# A nanobody against a Flavobacteriales plasmid stabilization protein

Target, a plasmid stabilization system protein: MRYNLVILDQAQEEINQAYKYYLEISFSVMKSFDDQLEKAYQSLETNPFFQFRYKRLRALPFKSFPYMIFFDINEEEKVVYIYSVFNTNQSPEKYPDR

Starting nanobody: QVQLVESGGGLVQPGGRLRLSCAASGFTFRIVATQWYRQSPGTERELVAAIASVDDITDYGDSVKGRFTISRDNAKTTVYLEMNSLKPEDTATYYCSALQFGRDYWGRGTQVTVSS

Predicted complex (target, then binder):
């Protein structure tokens, strides 16, 4: 069973900012970030039921980068809504409100 | 539907030139980077060149640096790979790839053969 991913506007902008940041280091580092994001997408598409919660959202941390994906599941539609790809160097007070 | 179509491959003599094109369509959001990879039978894909949306920053594999140039058209829908001073070891299938929000899109490839 697979879920469709919908990447919401805040998450899109955060991903773009991460790409810009890592590209200034090197293309190789940016590609490594991209690879982990792709692996996270694959996990969410196949089994999004991660236990860590913040309010109504679930979270999936990256392994090698200081980022966490905040998302919610619409089981009826089989959709995962990605609200944020959050840089964990920021304060938890800036976590998405949903 | 997102689509990448490569063209411009062919047979060329050593020392020759080719220009590959990668035409992108169906993308609703900006492509972060476009890349050229190449692969010979029995080998892994090798990064050849990349161009980022941010200030058209480019990167090249060591084996092609100085000989190949990646660029983008004014409409930003086509990415080119200008290949000069071609060598037999450049023989491969060349693939275009686009990065958007952690998703990699791939074309089907175009064959480049450098032989006498």
């Amino acid at each position: 069973m697979r879920y469709n991913l919908v990447i919401l506007d805040q998450a899109q902008e955060e991903i773009n900012q991460a790409y810009k940041y890592y590209l200034e280091i090197s293309f190789s580092v940016m590609k490594s970030f991209d690879d982990q994001l792709e692996k996270a997408y694959q996990s969410l598409e196949t089994n999004p039921f991660f236990q860590f919660r913040y309010k109504r959202l679930r979270a999936l941390p990256f392994k090698s980068f200081p980022y966490m994906i905040f998302f919610d599941i619409n089981e009826e539609e089989k959709v995962v809504y990605i609200y944020s790809v959050f840089n964990t160097n920021q304060s938890p007070e800036k976590y998405p409100d949903r | 539907q997102v689509q990448l179509v490569e063209s411009g491959g062919g047979l060329v003599q050593p020392g020759g030139r080719l220009r590959l094109s990668c035409a992108a369509s169906g993308f609703t959001f900006r492509i972060v980077a476009t890349q050229w990879y190449r692969q010979s039978p029995g080998t892994e894909r090798e990064l050849v060149a990349a161009i980022a949306s941010v200030d058209d920053i480019t990167d090249y594999g060591d084996s092609v640096k100085g000989r190949f140039t990646i660029s983008r058209d004014n409409a930003k829908t086509t990415v080119y790979l200008e290949m000069n001073s071609l060598k037999p070891e450049d023989t491969a299938t060349y693939y275009c790839s686009a990065l958007q929000f952690g998703r990699d899109y791939w074309g089907r490839g175009t064959q480049v053969t450098v032989s006498s």

The site lay mainly on target helices, from Gln12 to Glu45, with Leu5 and Ile7 contributed by a strand. Numbering is sequential along each chain, with no antibody scheme applied. Every structure, gain, loss and tie here was computed, not measured.

## CDR3 and the surface around target Phe27

Round 1 tested Gly102Tyr in CDR3, where the glycine backbone hydrogen-bonded to target Tyr19 and Asp34. Introduced into the starting design, it impaired predicted binding. No reliable pose emerged, perhaps because so close an approach left no room for a ring.

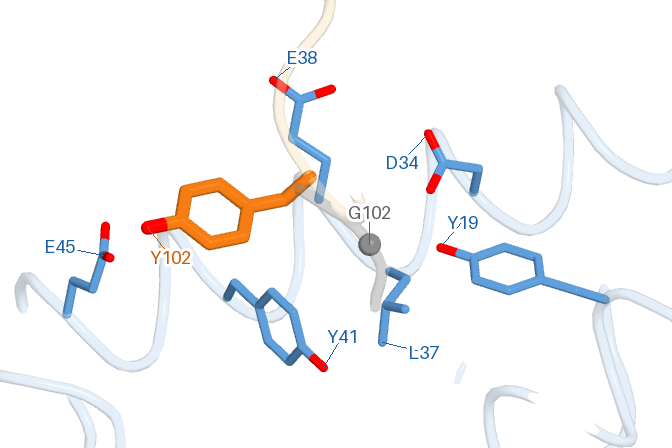
Gly102Tyr near target Tyr19, Asp34 and Tyr41, with the old side chain gray, the new one orange and target residues blue. The close-ups each come from a single predicted structure, whose polar contacts are dashed; the description keeps to bonds found in a majority of the models.

Round 2 tried Asp104Asn. This CDR3 aspartate formed a salt bridge with target Lys31 but sat near target Asp34, Asp35 and Glu38. The variant was predicted to perform like the starting design. Asn104 only grazed the target, so lost attraction and relieved repulsion may have cancelled.

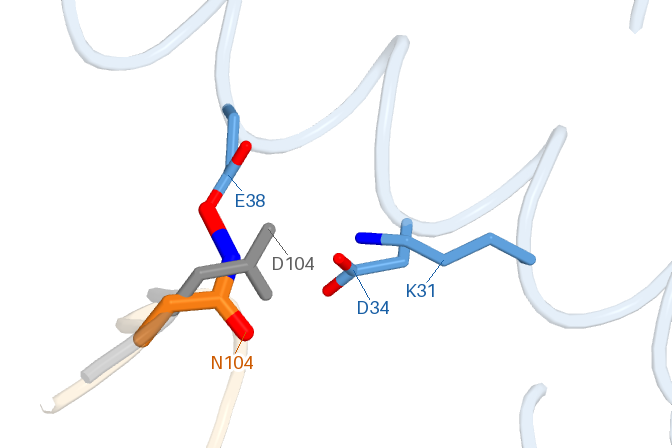
Asp104Asn beside target Lys31, Asp34 and Glu38.

Round 3 combined Asp59Gly in CDR2 with Leu99Gly in CDR3. The aspartate had rested on target Phe27, the leucine on Met30 and Asp34. The computed comparison went against the pair, and the pose was uncertain. Lost packing could explain this, though neither mutation was tested alone.

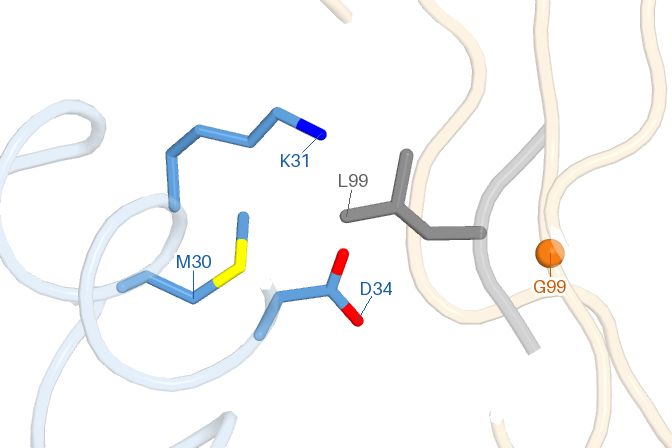
Leu99Gly, overlaid on the earlier pose, near target Met30, Lys31 and Asp34.

Round 4 made Ala33Ser at a CDR1 contact with target Phe27. Predicted binding stayed level. The serine merely brushed Phe27 and Met30, while binder framework residue Leu47 came to rest on Phe27, possibly compensating.

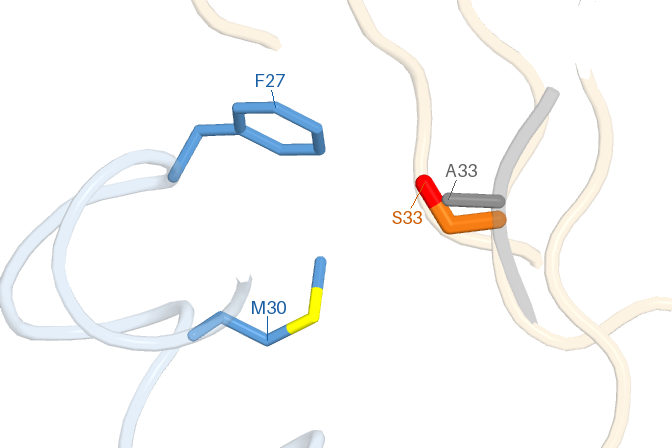
Ala33Ser beside target Phe27 and Met30.

## CDR2 and CDR3 along target Tyr19, Leu23 and Phe27

Round 5 introduced Ala52Pro, where the CDR2 alanine lay against target Leu23. Modelled affinity stood below that of the starting design, without a dependable pose. Proline may have distorted the backbone or crowded a tight contact.

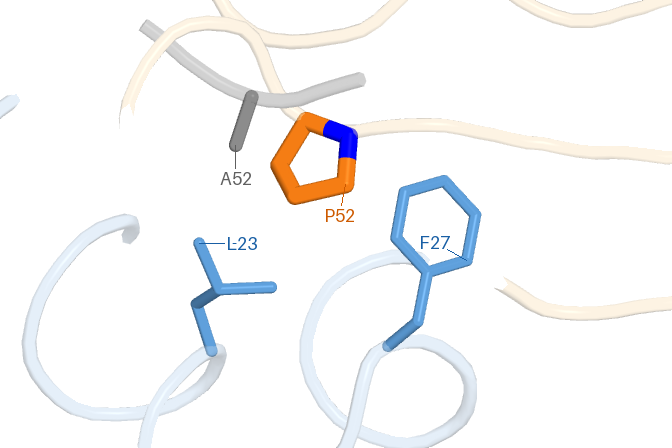
Ala52Pro near target Leu23 and Phe27.

Round 6 tried Ile57Leu, at another CDR2 contact with target Leu23. With leucine in place, predicted affinity held. It too packed on Leu23, suggesting that either hydrophobic shape served.

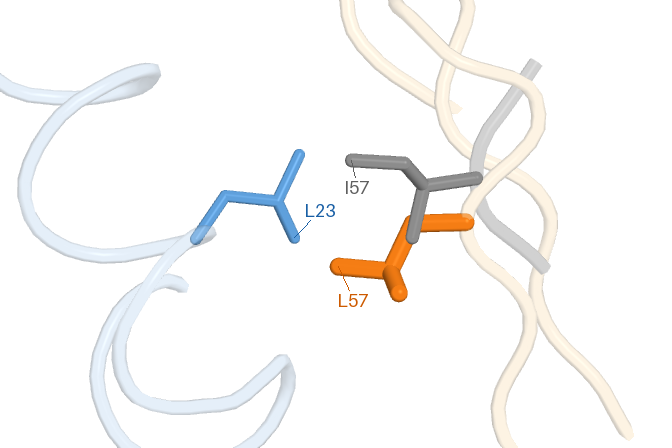
Ile57Leu beside target Leu23.

Round 7 paired Ala50Ile, at a CDR2 contact with target Phe27, with Gly102Trp, at the backbone link to Tyr19 and Asp34. Together they weakened predicted binding. The model found no convincing pose, and either larger side chain could have caused crowding.

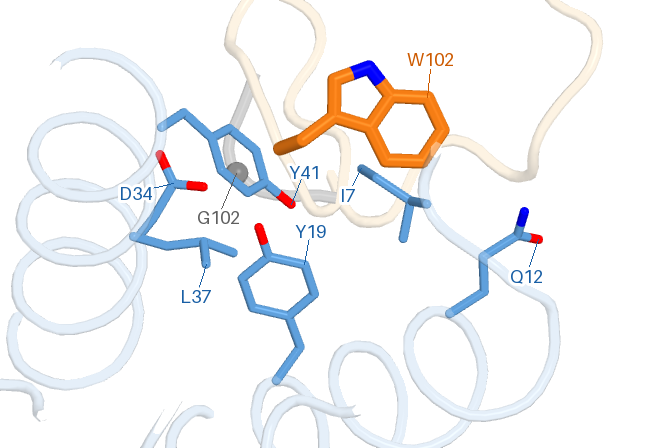
Gly102Trp, overlaid on the earlier pose, near target Tyr19, Asp34, Leu37 and Tyr41.

Round 8 combined Ala52Tyr and Gly102Ser, replacing the alanine on target Leu23 and the same hydrogen-bonding glycine. This binder was predicted to underperform the starting design. Its placement was uncertain; both positions may need small residues, but their effects could not be separated.

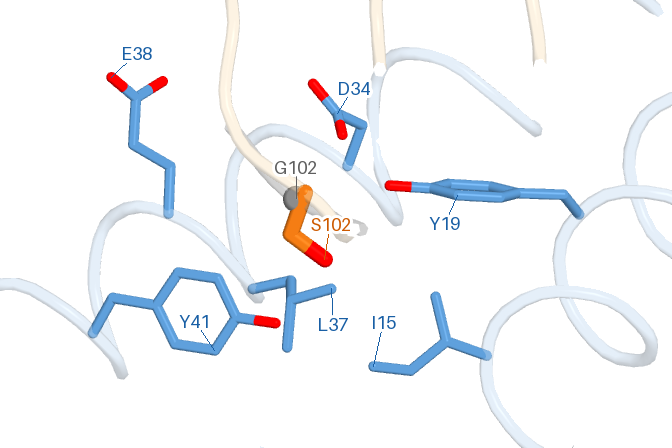
Gly102Ser, overlaid on the earlier pose, near target Tyr19, Asp34 and Tyr41.

## CDR3 around target Gln12 and Tyr41

No mutation had been kept when round 9 tested Phe101Tyr. The phenylalanine packed on target Gln12, Ile15 and Asn16, and its backbone hydrogen-bonded to Tyr41. The computed comparison was a tie. Tyr101 kept these contacts except Asn16, which may have sufficed, although binder Ala33 and Ala52 lost their packing on Phe27 and Leu23.

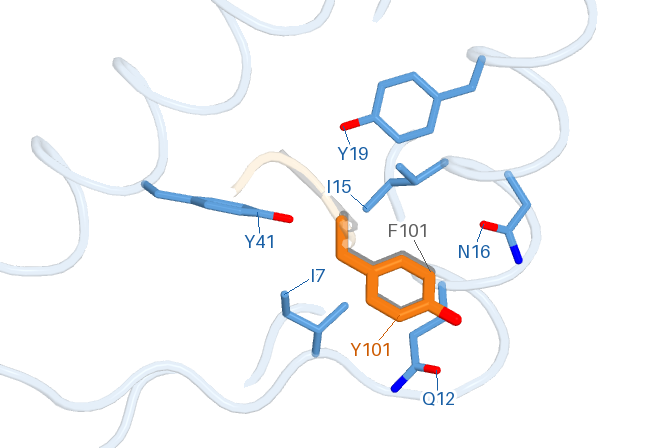
Phe101Tyr among target Gln12, Ile15, Asn16 and Tyr41.

Round 10 replaced the same ring through Phe101His. Predicted binding again stayed level. Histidine packed on target Gln12 and Ile15 and hydrogen-bonded to Asn16, perhaps offsetting the loss of the backbone bond to Tyr41.

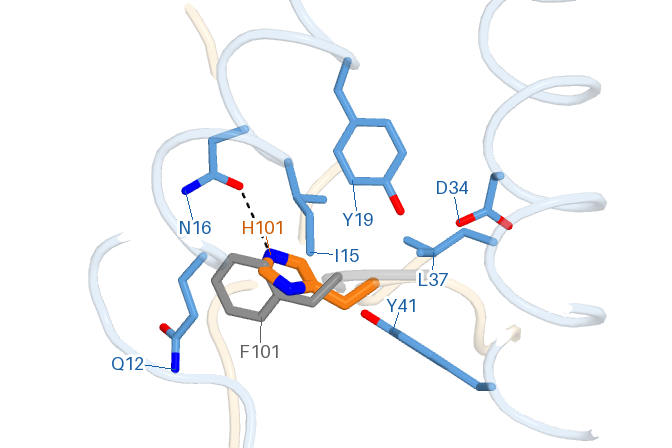
Phe101His among target Gln12, Ile15, Asn16 and Tyr41.

Round 11 made Arg103Asn, where the arginine lay against target Tyr41. Modelled affinity fell below that of the starting design, and no pose could be trusted. Asparagine was probably too short to cover the tyrosine.

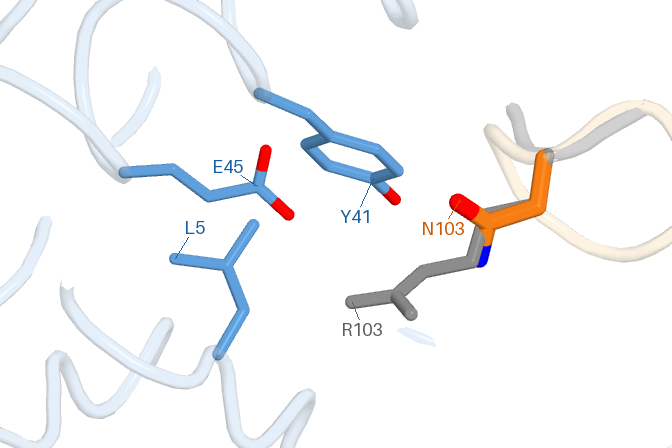
Arg103Asn, overlaid on the earlier pose, near target Leu5, Tyr41 and Glu45.

Round 12 tried Arg103Trp at that same Tyr41 contact. With tryptophan there, predicted affinity held. The ring packed on target Tyr41, Leu5 and Ile7, and binder Leu99 gained contact with Lys31. A broad packing surface apparently could stand in for the charged side chain.

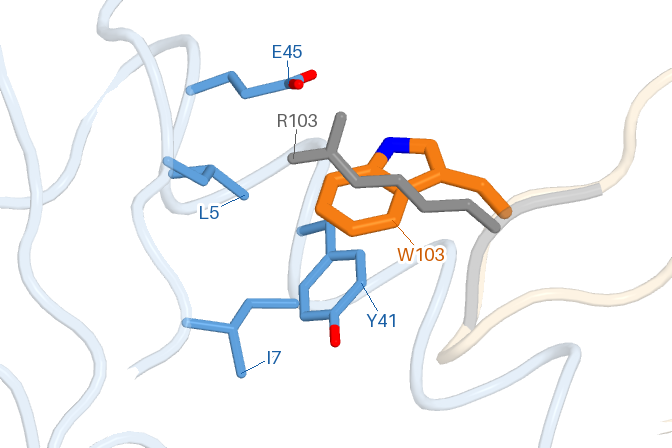
Arg103Trp beside target Leu5, Ile7, Tyr41 and Glu45.

Round 13 tested Arg103Gly, removing the side chain that rested on target Tyr41. This impaired predicted binding and left the pose unresolved. Taken with asparagine and tryptophan, it suggested that position 103 needed reach and bulk.

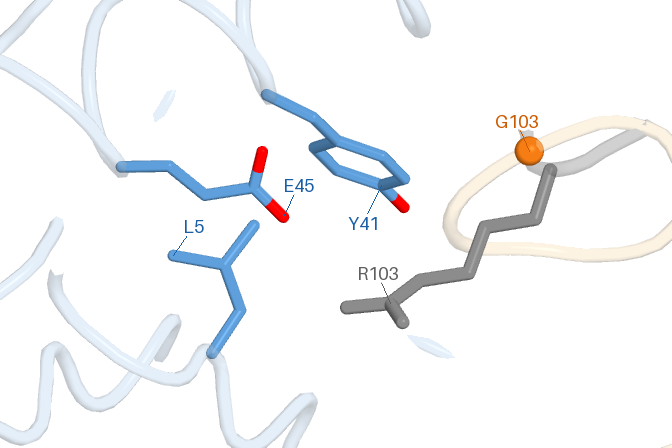
Arg103Gly, overlaid on the earlier pose, near target Leu5, Tyr41 and Glu45.

Round 14 introduced Phe101Leu, replacing the ring on target Gln12, Ile15 and Asn16. This binder was predicted to outperform the starting design and became the best design so far. Leucine kept the Gln12 packing and the backbone bond to Tyr41. A smaller aliphatic group may have fitted more easily, but the contacts did not explain the gain.

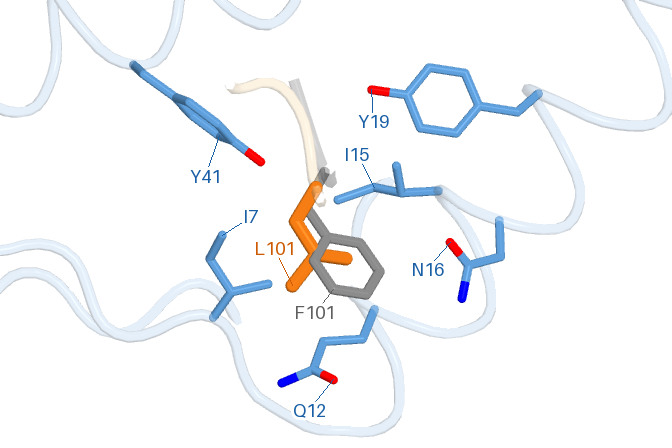
Phe101Leu among target Gln12, Ile15, Asn16 and Tyr41.

Round 15 applied Leu101Ile and Gly102Ser to that design. Leu101 touched target Gln12, and the backbones of the two residues bonded to Tyr41 and Tyr19, respectively. The computed result was far worse than the best design so far, with no credible pose. Branching near the backbone at 101, a side chain at 102, or both may have disturbed the loop.

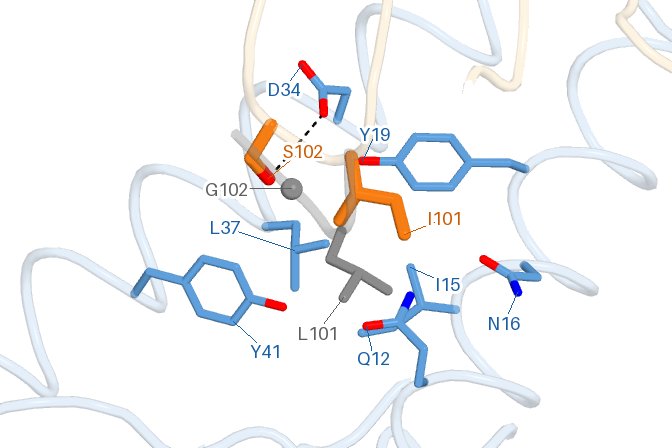
Leu101Ile and Gly102Ser near target Gln12, Tyr19 and Tyr41.

## CDR1 and CDR3 along the target helices

Round 16 added Arg30Glu and Gln35Asp, both in CDR1, to the Leu101 design. Arg30 had no stable contact there, though it had started near the like-charged target Lys20; Gln35 packed on Phe27. Predicted binding rose sharply, making this the best design so far.

Glu30 formed a salt bridge with target Lys20 and a hydrogen bond to Asn16. Binder Asp35 paired with target Lys31, which lost its bridge to binder Asp104. Binder Phe29 also gained packing on Asn16, and Ile57 on Leu23 and Phe27. Matching the lysines with acids probably drove the gain, though neither mutation could be credited alone.

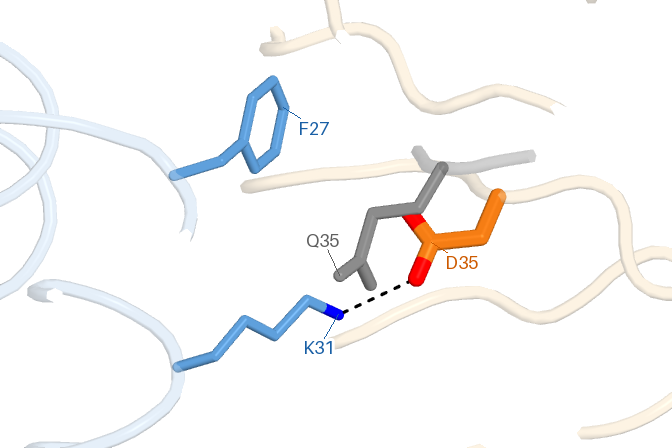
Gln35Asp beside target Phe27 and Lys31.

Round 17 combined Leu101Phe and Gly102Asp. Leu101 now packed on target Gln12 and Ile15, and the backbone bonds to Tyr41 and Tyr19 remained. Modelled affinity stood far below that of the best design so far, without a reliable pose. Phenylalanine had been tolerated earlier, so suspicion fell on the aspartate, which may have crowded the site or repelled target Asp34, but it was not tested alone.

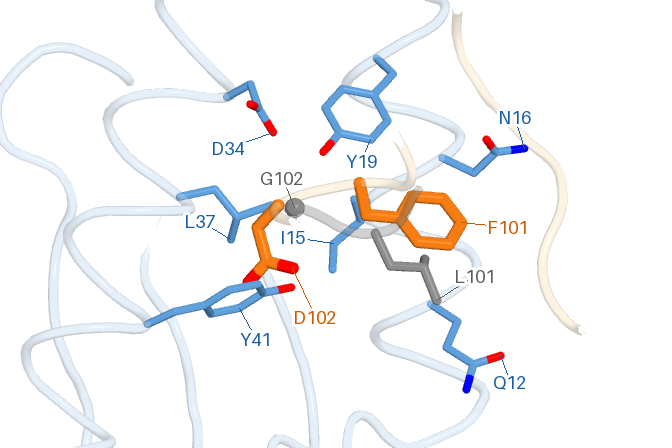
Leu101Phe and Gly102Asp, overlaid on the earlier pose, near target Gln12, Tyr19, Asp34 and Tyr41.

Round 18 made Phe29Asn in the round 16 design, where this CDR1 ring lay on target Gln12, Glu13 and Asn16. With asparagine in place, predicted affinity rose, and the mutation was kept. Asn29 hydrogen-bonded to Gln12 and Asn16, binder Glu30 gave up its Asn16 bond, and binder Val54 gained packing on Leu23. An amide probably suited this polar patch better than a hydrophobic ring.

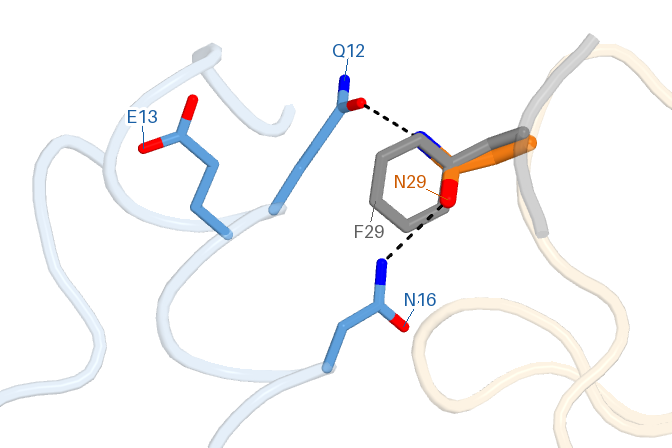
Phe29Asn beside target Gln12, Glu13 and Asn16.

## The whole interface

The overall best design carried Phe29Asn, Arg30Glu, Gln35Asp and Phe101Leu. It was predicted to bind far better than the start, with a confidently modelled interface.

Final nanobody: QVQLVESGGGLVQPGGRLRLSCAASGFTNEIVATDWYRQSPGTERELVAAIASVDDITDYGDSVKGRFTISRDNAKTTVYLEMNSLKPEDTATYYCSALQLGRDYWGRGTQVTVSS

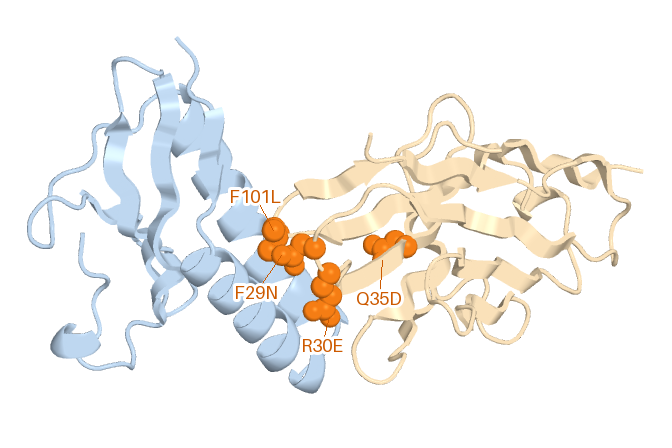
The final complex, with the target pale blue, the binder pale orange and the side chains that differ from the start as orange spheres.

In CDR1, the predictions favor an amide at binder position 29 for target Gln12 and Asn16, and acids at 30 and 35, tested only together, for Lys20 and Lys31. Target Leu23 and Phe27 were covered by small, mostly nonpolar residues, including binder Ala33, Ala50, Ala52 and Val54.

In CDR3, they favor keeping Leu99 against target Met30, leucine at 101 with its backbone bonded to Tyr41, and glycine at 102 bonded to Tyr19. Position 103 appears to need a large side chain on Tyr41; the retained arginine also formed a salt bridge with target Glu45 in the final model.

The predictions argue against short residues at 103, proline at 52, and any replacement of Gly102. Every variant altering that glycine fared worse, although only tyrosine was tested alone.